# A minibinder on the acidic face of a clostridial nucleotidyltransferase domain

The surface covered by the binder consisted of a helical stretch, where acidic side chains surrounded exposed valines and a leucine, and the neighbouring loops, which were also acidic. It belonged to a nucleotidyltransferase domain-containing protein from Clostridium chromiireducens. Nothing was tested in the laboratory: every structure and every effect on binding was a model's prediction.

Target sequence: MKVVQKETELDSNIIEIINKVKGKAQIIFGEKLTDVILFGSYARGDQNSESDLDIMIIVNMDSFDLKKYRDTIVDIEVDISLDYDIVLSIMLQSESEFKKYDKVLPFFISIVNEGISMYG

Starting sequence of the 91-residue minibinder: SLEYLKILIKMLLKLMMEGFLSPEERKIAIKMLTELLMNGVISEDDYNIIADIIKTGRPRIRKNMAAIVKILKKAIDKVDELEEEEEEEEQ

Predicted starting complex, target first:
Amino acid sequence: MKVVQKETELDSNIIEIINKVKGKAQIIFGEKLTDVILFGSYARGDQNSESDLDIMIIVNMDSFDLKKYRDTIVDIEVDISLDYDIVLSIMLQSESEFKKYDKVLPFFISIVNEGISMYG
Amino acid sequence: SLEYLKILIKMLLKLMMEGFLSPEERKIAIKMLTELLMNGVISEDDYNIIADIIKTGRPRIRKNMAAIVKILKKAIDKVDELEEEEEEEEQ
Repeated sequence: MKVVQKETELDSNIIEIINKVKGKAQIIFGEKLTDVILFGSYARGDQNSESDLDIMIIVNMDSFDLKKYRDTIVDIEVDISLDYDIVLSIMLQSESEFKKYDKVLPFFISIVNEGISMYG
Repeated sequence: SLEYLKILIKMLLKLMMEGFLSPEERKIAIKMLTELLMNGVISEDDYNIIADIIKTGRPRIRKNMAAIVKILKKAIDKVDELEEEEEEEEQ
């Protein structure tokens, strides 16, 4: 995962949004929260005004247990999207599943290659 | 109070972000949107844009999410504007 150095190239409102997502994730998951990763066009630097702000929240929890948090995550997406006039898209991801496939599945490989860890 | 309109706007966006709209959910979404129009918080043009997106289903909703958020953000701002006008009239 790339180091936080690329964070300095993001608009201040995007950094503010990511920090709000980190704060909410910390409240929800506590010690089970293991990473918050910016991915997609904002991580590549090729976003436009209609691009989703794509954030992956990696949690030390299996995928079955993460499903019960979908409603809470959608509420966060709605509130922040309306507050900032941006399409926020949050993906909850099991840490064990991510590690299992991060060298195999094209989507997870793209997260490793292009994603920016904002947690640590 | 006009706060229920903000709740309605958030509920509509939540329904559209969850993706799959059954025929029943499409009816509910249209009813919510119509309430916003009748209360003057979205224009007829914006109503027609979102209504058309709802009728065409999930692929069109995801493709147009930025436009949907933009319209609903304007609706939130309009509710705030109307609340401010009511407060000024009471003074």

The binder's helix 1 lay along target residues Arg70 to Leu82, while its helix 4 reached Glu50, Ser81, Asp85 and Val87. Every edit was made in the binder, and each mutant was compared with the baseline, the best design up to that point.

## Helix 4 and the loops

The first mutant, p.Met65Lys + p.Ala66Asn in helix 4, brought a probable large impairment of binding. Asn66 kept alanine's contact with target Glu50 and added a hydrogen bond to its backbone. Lys65 still lay against target Val87, but put a charge beside a nonpolar group. That mismatch may have been the cost, although the edits were not separated.

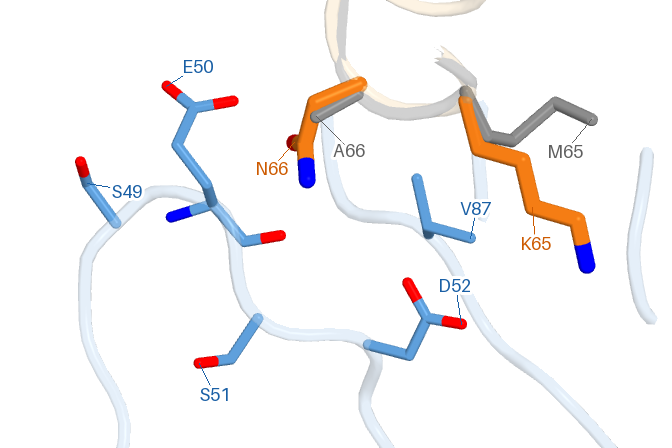
Binder edits p.Met65Lys + p.Ala66Asn near target Glu50 and Val87, with old side chains gray, new ones orange and target residues blue. Dashes in these pictures mark polar contacts in a single prediction; some don't hold up in repeat predictions, and the text doesn't count them.

Further along helix 4, p.Val69Ala + p.Leu72Ile was predicted to make the binder bind far worse. No reliable pose emerged. Val69 had rested on target Ser81 and Asp85, and Leu72 had grazed Leu82. Either alanine's smaller surface or isoleucine's branching near the backbone could have disturbed the fit.

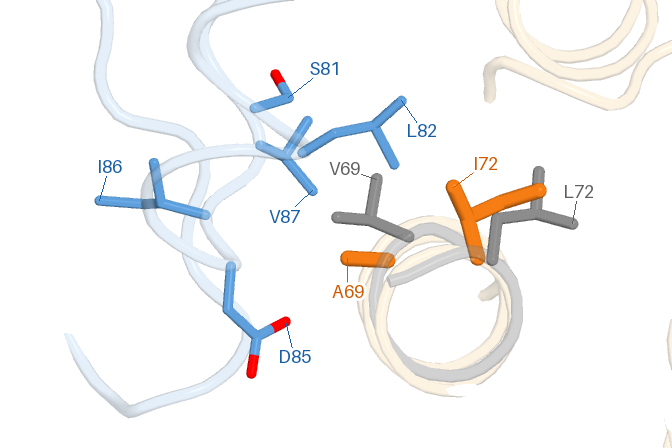
Edits p.Val69Ala + p.Leu72Ile, overlaid on the baseline pose, near target Ser81, Leu82 and Asp85.

With p.Leu72Phe alone, binding would probably have been about unchanged. The ring skimmed target Leu82 as leucine had, suggesting room for a larger hydrophobic group but little to gain from one.

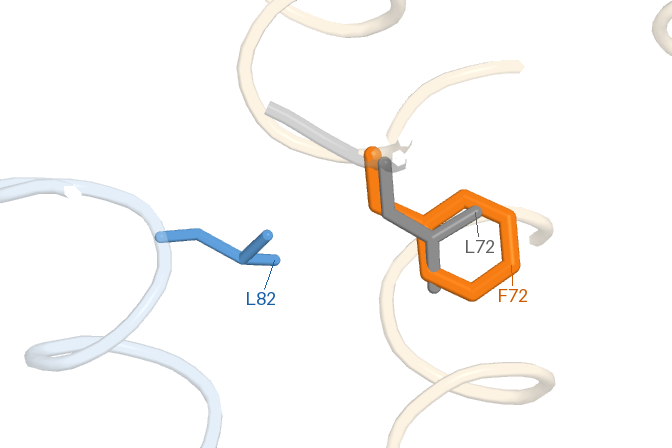
Edit p.Leu72Phe beside target Leu82.

The p.Ala66Gly mutant was expected to bind worse. It gave up alanine's packing on target Glu50 and only brushed Val87, although binder Val69 gained contact with that valine. The missing methyl group and glycine's poor helix propensity were both plausible causes.

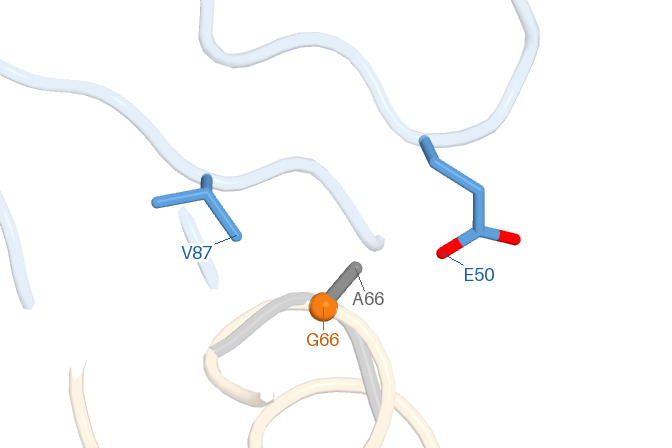
Edit p.Ala66Gly near target Glu50 and Val87.

The edit p.Val41Ile, in a binder loop, was probably neutral. Neither side chain made lasting contact with the target, so the extra carbon had no evident partner there.

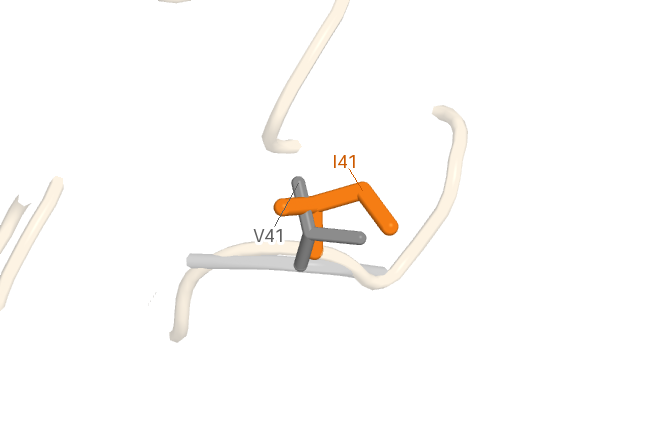
Edit p.Val41Ile, with no target residue close enough to be drawn.

## Both helices along the acidic rim

Spanning helices 1 and 4, p.Glu18Trp + p.Lys73Leu was predicted to weaken binding. Trp18 retained the hydrogen bond to target Arg70 involving the backbone, covered Arg70, Asp71 and Val74, and removed a negative charge near Asp71. Lys73 had grazed target Leu82 and Asp83, whereas Leu73 settled on Asp85, and binder Ile76 reached Leu82. The added packing perhaps failed to repay placing hydrophobic groups against carboxylates.

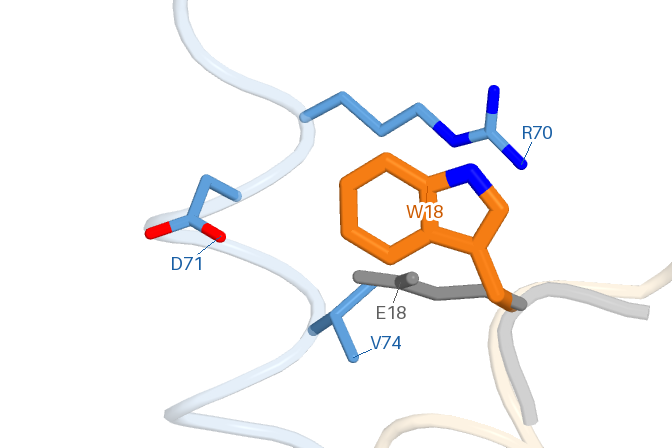
Edit p.Glu18Trp against target Arg70, Asp71 and Val74.

Had p.Leu72Val + p.Lys73Leu been introduced into helix 4, binding would probably have been severely compromised. The complex could not be modelled with confidence. Both original residues had touched the target only lightly, around Leu82 and Asp83, so their contacts did not explain the size of the loss.

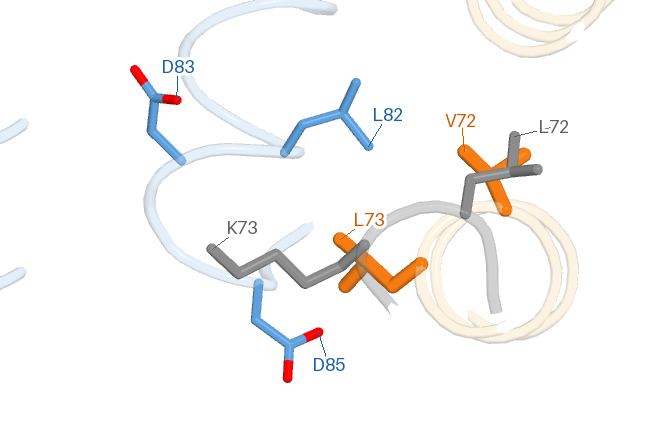
Edits p.Leu72Val + p.Lys73Leu near target Leu82, Asp83 and Asp85.

The helix 1 mutant p.Lys14Met came out far worse in predicted binding. Lys14 had lain across target Val74 and formed salt bridges with Asp71 and Asp75. Methionine preserved the packing but could not pair with the acids, and binder Glu18 slipped away from Asp71 and Val74. Since the side chains were similar in length, charge was the likely difference.

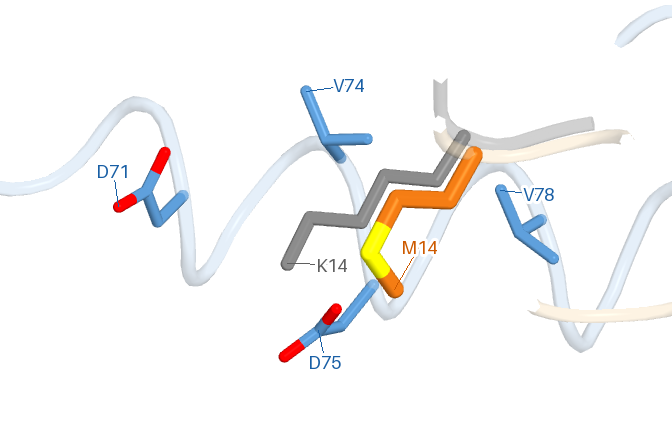
Edit p.Lys14Met among target Asp71, Val74, Asp75 and Val78.

For p.Ala66Arg + p.Lys70His in helix 4, the verdict was a probable improvement, and this mutant became the baseline. Where alanine had packed only on target Glu50, Arg66 also covered Asp85 and Val87, formed a salt bridge with Asp85, and donated hydrogen bonds to the backbone of Ser49 and Asp85. His70 packed on Asp85 and hydrogen-bonded to it, replacing a glancing lysine contact. Both residues suited these oxygen-rich loops, and the credit belonged to the pair.

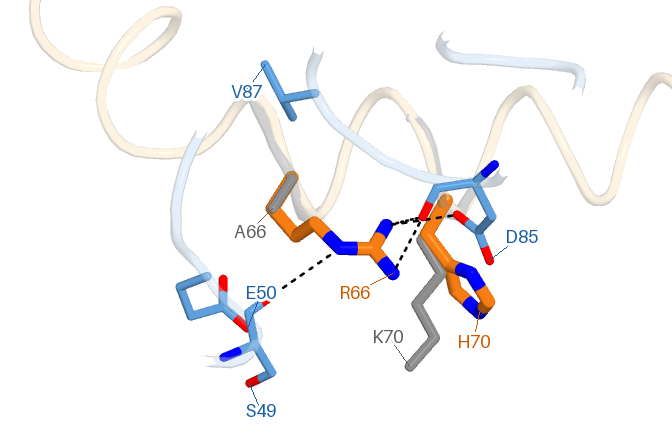
Edits p.Ala66Arg + p.Lys70His with target Ser49, Glu50, Asp85 and Val87.

## Helix 1 and the surroundings of Val78

Combining p.Lys10Tyr + p.Met17Arg in helix 1 made predicted binding far worse. No dependable pose was found. Lys10 had paired with target Asp79 and leaned on Val78, while Met17 had covered Glu77 and Val78. The mutant thus removed a charge beside an acid and added one beside a valine, either of which could have hurt.

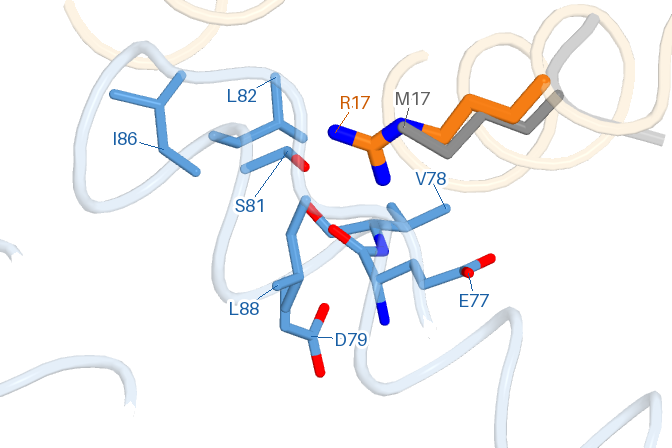
Edit p.Met17Arg, overlaid on the baseline pose, near target Glu77, Val78 and Ser81.

If p.Lys14Arg + p.Lys73Asp had been adopted, binding would probably have suffered greatly. Arg14 kept lysine's salt bridges to target Asp71 and Asp75 and its packing on Val74. On helix 4, Lys73 had rested on target Asp85 in this baseline, and Asp73 brought a like charge there. The pose shifted and binder Arg62 lost its salt bridge to target Asp52. Repulsion was the likelier cause, though arginine was never tested alone at position 14.

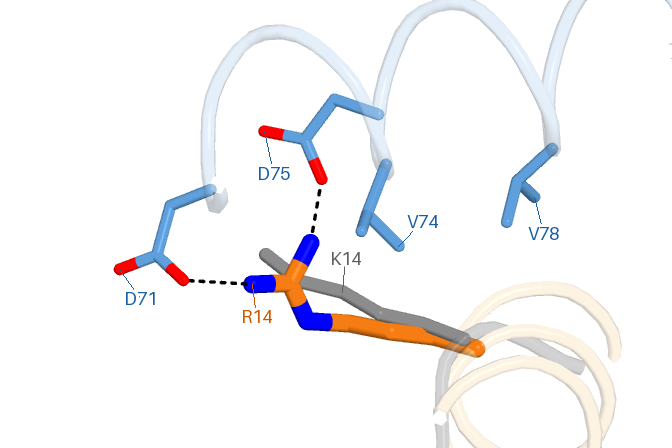
Edit p.Lys14Arg beside target Asp71, Val74 and Asp75.

The p.Lys10Gln mutant was expected to bind far worse. Glutamine still packed on target Val78 but lost the salt bridge to Asp79. Binder Glu18 also left Asp71 and Val74, and the pairing of binder Arg62 with target Asp52 disappeared. A neutral polar group apparently could not replace the positive charge.

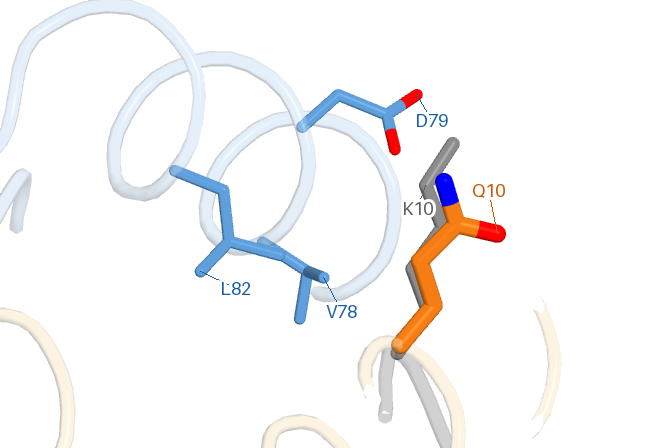
Edit p.Lys10Gln near target Val78, Asp79 and Leu82.

One turn along, p.Lys14Leu meant a probable impairment. Leucine lost both aspartate salt bridges and merely brushed target Val74, Asp75 and Val78. Binder Glu18 again left Val74, and Arg62 parted from target Asp52. As with methionine, hydrophobicity seemed a poor substitute for charge.

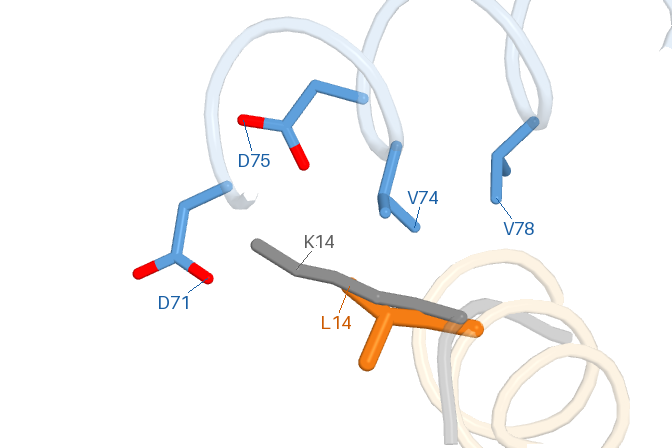
Edit p.Lys14Leu among target Asp71, Val74, Asp75 and Val78.

## The margins at Leu82 and Val74

In helix 4, p.Leu72Ser was predicted to make the binder bind worse. Serine grazed target Leu82 as leucine had, but contacts changed elsewhere. Binder Lys10 reached Leu82 and Arg60 paired with target Glu77, while Glu18 and Arg62 lost their holds on target Val74 and Asp52. Given that phenylalanine was tolerated, hydrophobic bulk here may have supported the binder's own packing.

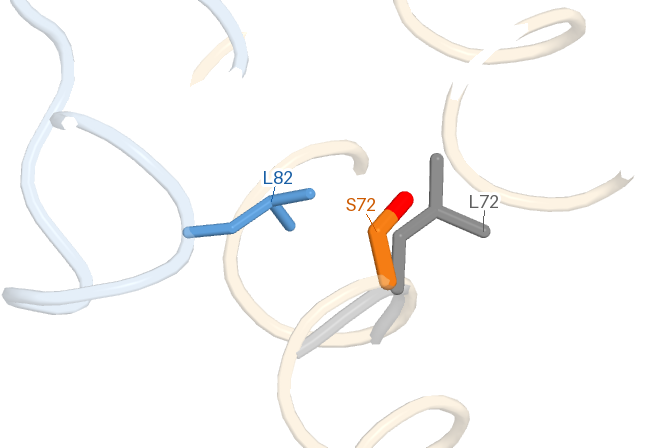
Edit p.Leu72Ser beside target Leu82.

With p.Glu18Met in helix 1, binding would probably have been improved, and the edit joined Arg66 and His70 in the baseline. Methionine kept the packing on target Val74 without holding a negative charge near Asp71, and binder Met17 gained a backbone hydrogen bond with target Arg70. Relief of repulsion was a plausible reason. Tryptophan had also removed that charge, but it was bulkier and had come with a second edit.

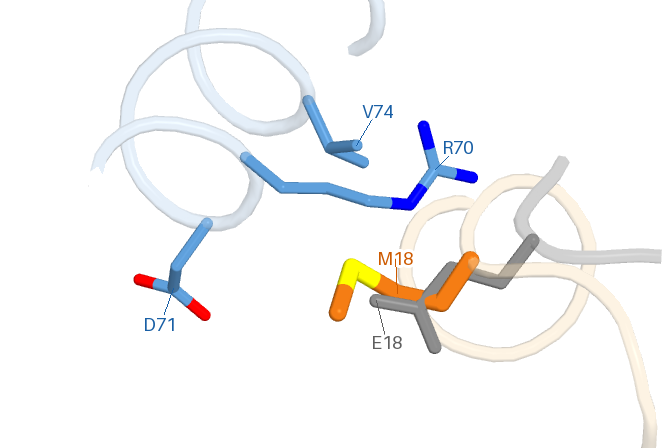
Edit p.Glu18Met near target Arg70, Asp71 and Val74.

The two-helix mutant p.Leu13Arg + p.Leu72Thr was expected to bind far worse. Its placement on the target remained uncertain. Leu13 had covered target Val78 and Leu82, a nonpolar patch ill suited to arginine, while threonine reduced the bulk of a residue that had skimmed Leu82. Either change could have contributed.

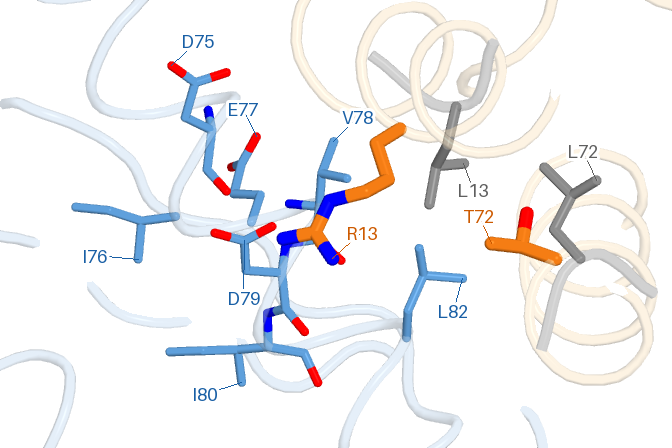
Edits p.Leu13Arg + p.Leu72Thr, overlaid on the baseline pose, near target Val78, Asp79 and Leu82.

Also spanning both helices, p.Leu13Phe + p.Arg62Gln gave a probable large impairment. Phe13 extended leucine's packing to target Ser81, and Gln62 traded a faint contact with Asp52 for a hydrogen bond to the Glu50 backbone. However, binder Lys14 lost target Asp71, and Met17 lost Arg70 and Val78. Binder Val69 reached target Ile86, while Arg60 approached the like-charged target Arg70. The ring may have displaced helix 1, but its effect was not isolated.

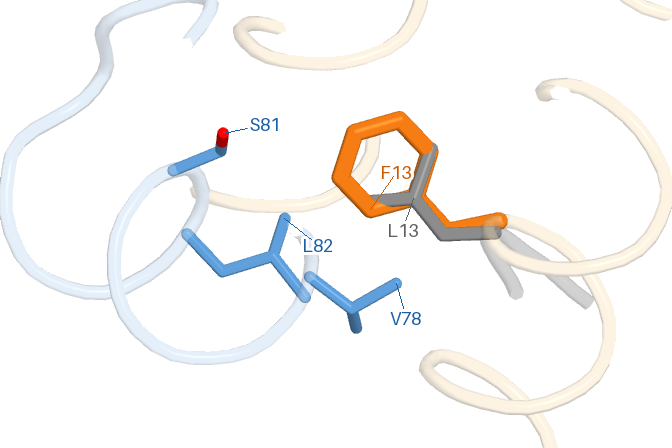
Edit p.Leu13Phe against target Val78, Ser81 and Leu82.

## The face of helix 1

The edit p.Ile9Val was predicted to leave binding about the same. Both side chains only grazed target Leu82, consistent with a peripheral position. Binder Met17 lost its hydrogen bond with target Arg70 at no evident cost.

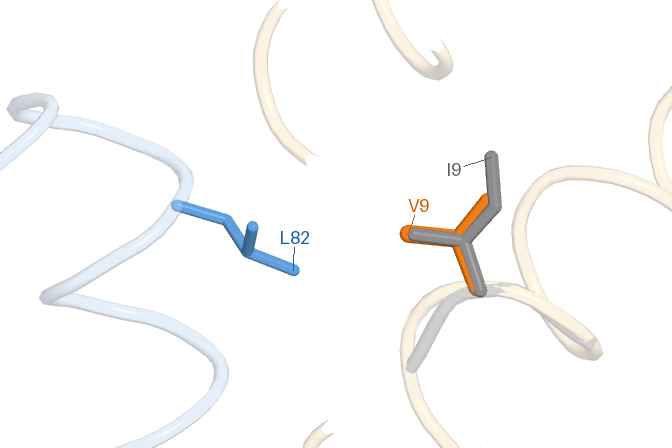
Edit p.Ile9Val beside target Leu82.

Had p.Lys14Leu been made in the baseline carrying Met18, binding would probably have been severely compromised. The salt bridges to target Asp71 and Asp75 again gave way to slight contacts with Val74, Asp75 and Val78, and binder Met17 lost its bond to Arg70. The apparent need for a positive charge persisted in this background.

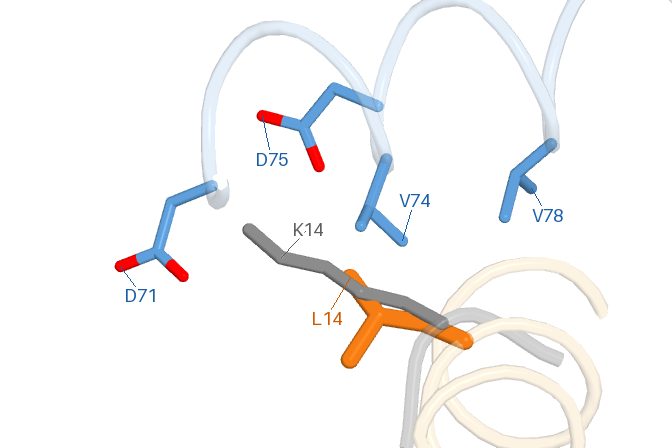
Edit p.Lys14Leu in the Met18 background, near target Asp71, Val74, Asp75 and Val78.

## The interface as a whole

The best design carried p.Glu18Met + p.Ala66Arg + p.Lys70His. It was predicted to bind far better than the starting design, with a confidently modelled interface.

Final sequence: SLEYLKILIKMLLKLMMMGFLSPEERKIAIKMLTELLMNGVISEDDYNIIADIIKTGRPRIRKNMRAIVHILKKAIDKVDELEEEEEEEEQ

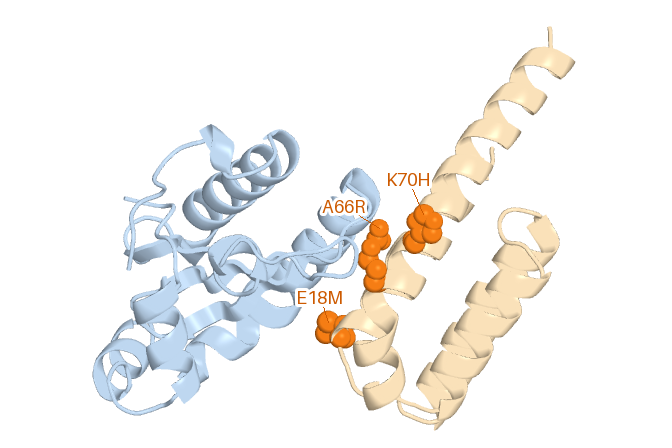
The whole final complex, with the target pale blue, the binder pale orange and side chains differing from the start shown as orange spheres.

On helix 1, the predictions favored a nonpolar strip flanked by positive charges. Lys10 paired with target Asp79 and Lys14 with Asp71 and Asp75, while Leu13, Met17 and Met18 covered Val74, Val78 and Leu82. The lysines had the firmest support, since single edits at each lowered predicted binding.

On helix 4, the predictions favored Arg66 and His70 together as hydrogen-bonding partners for the acidic loops, especially target Asp85, where Lys73 also rested. Binder Met65 and Val69 packed on target Val87, and position 72 did best with a large hydrophobic residue, leucine or phenylalanine. Positions 9 and 41 tolerated conservative changes.

The predictions disfavored neutral residues at binder positions 10 and 14, an acid at 18, glycine at 66 and serine at 72. On the weaker evidence of paired edits, they also argued against an acid at 73, charges at the packing positions 13, 17 and 65, a bulky ring at 13, a smaller residue at 69, and β-branched residues at 72.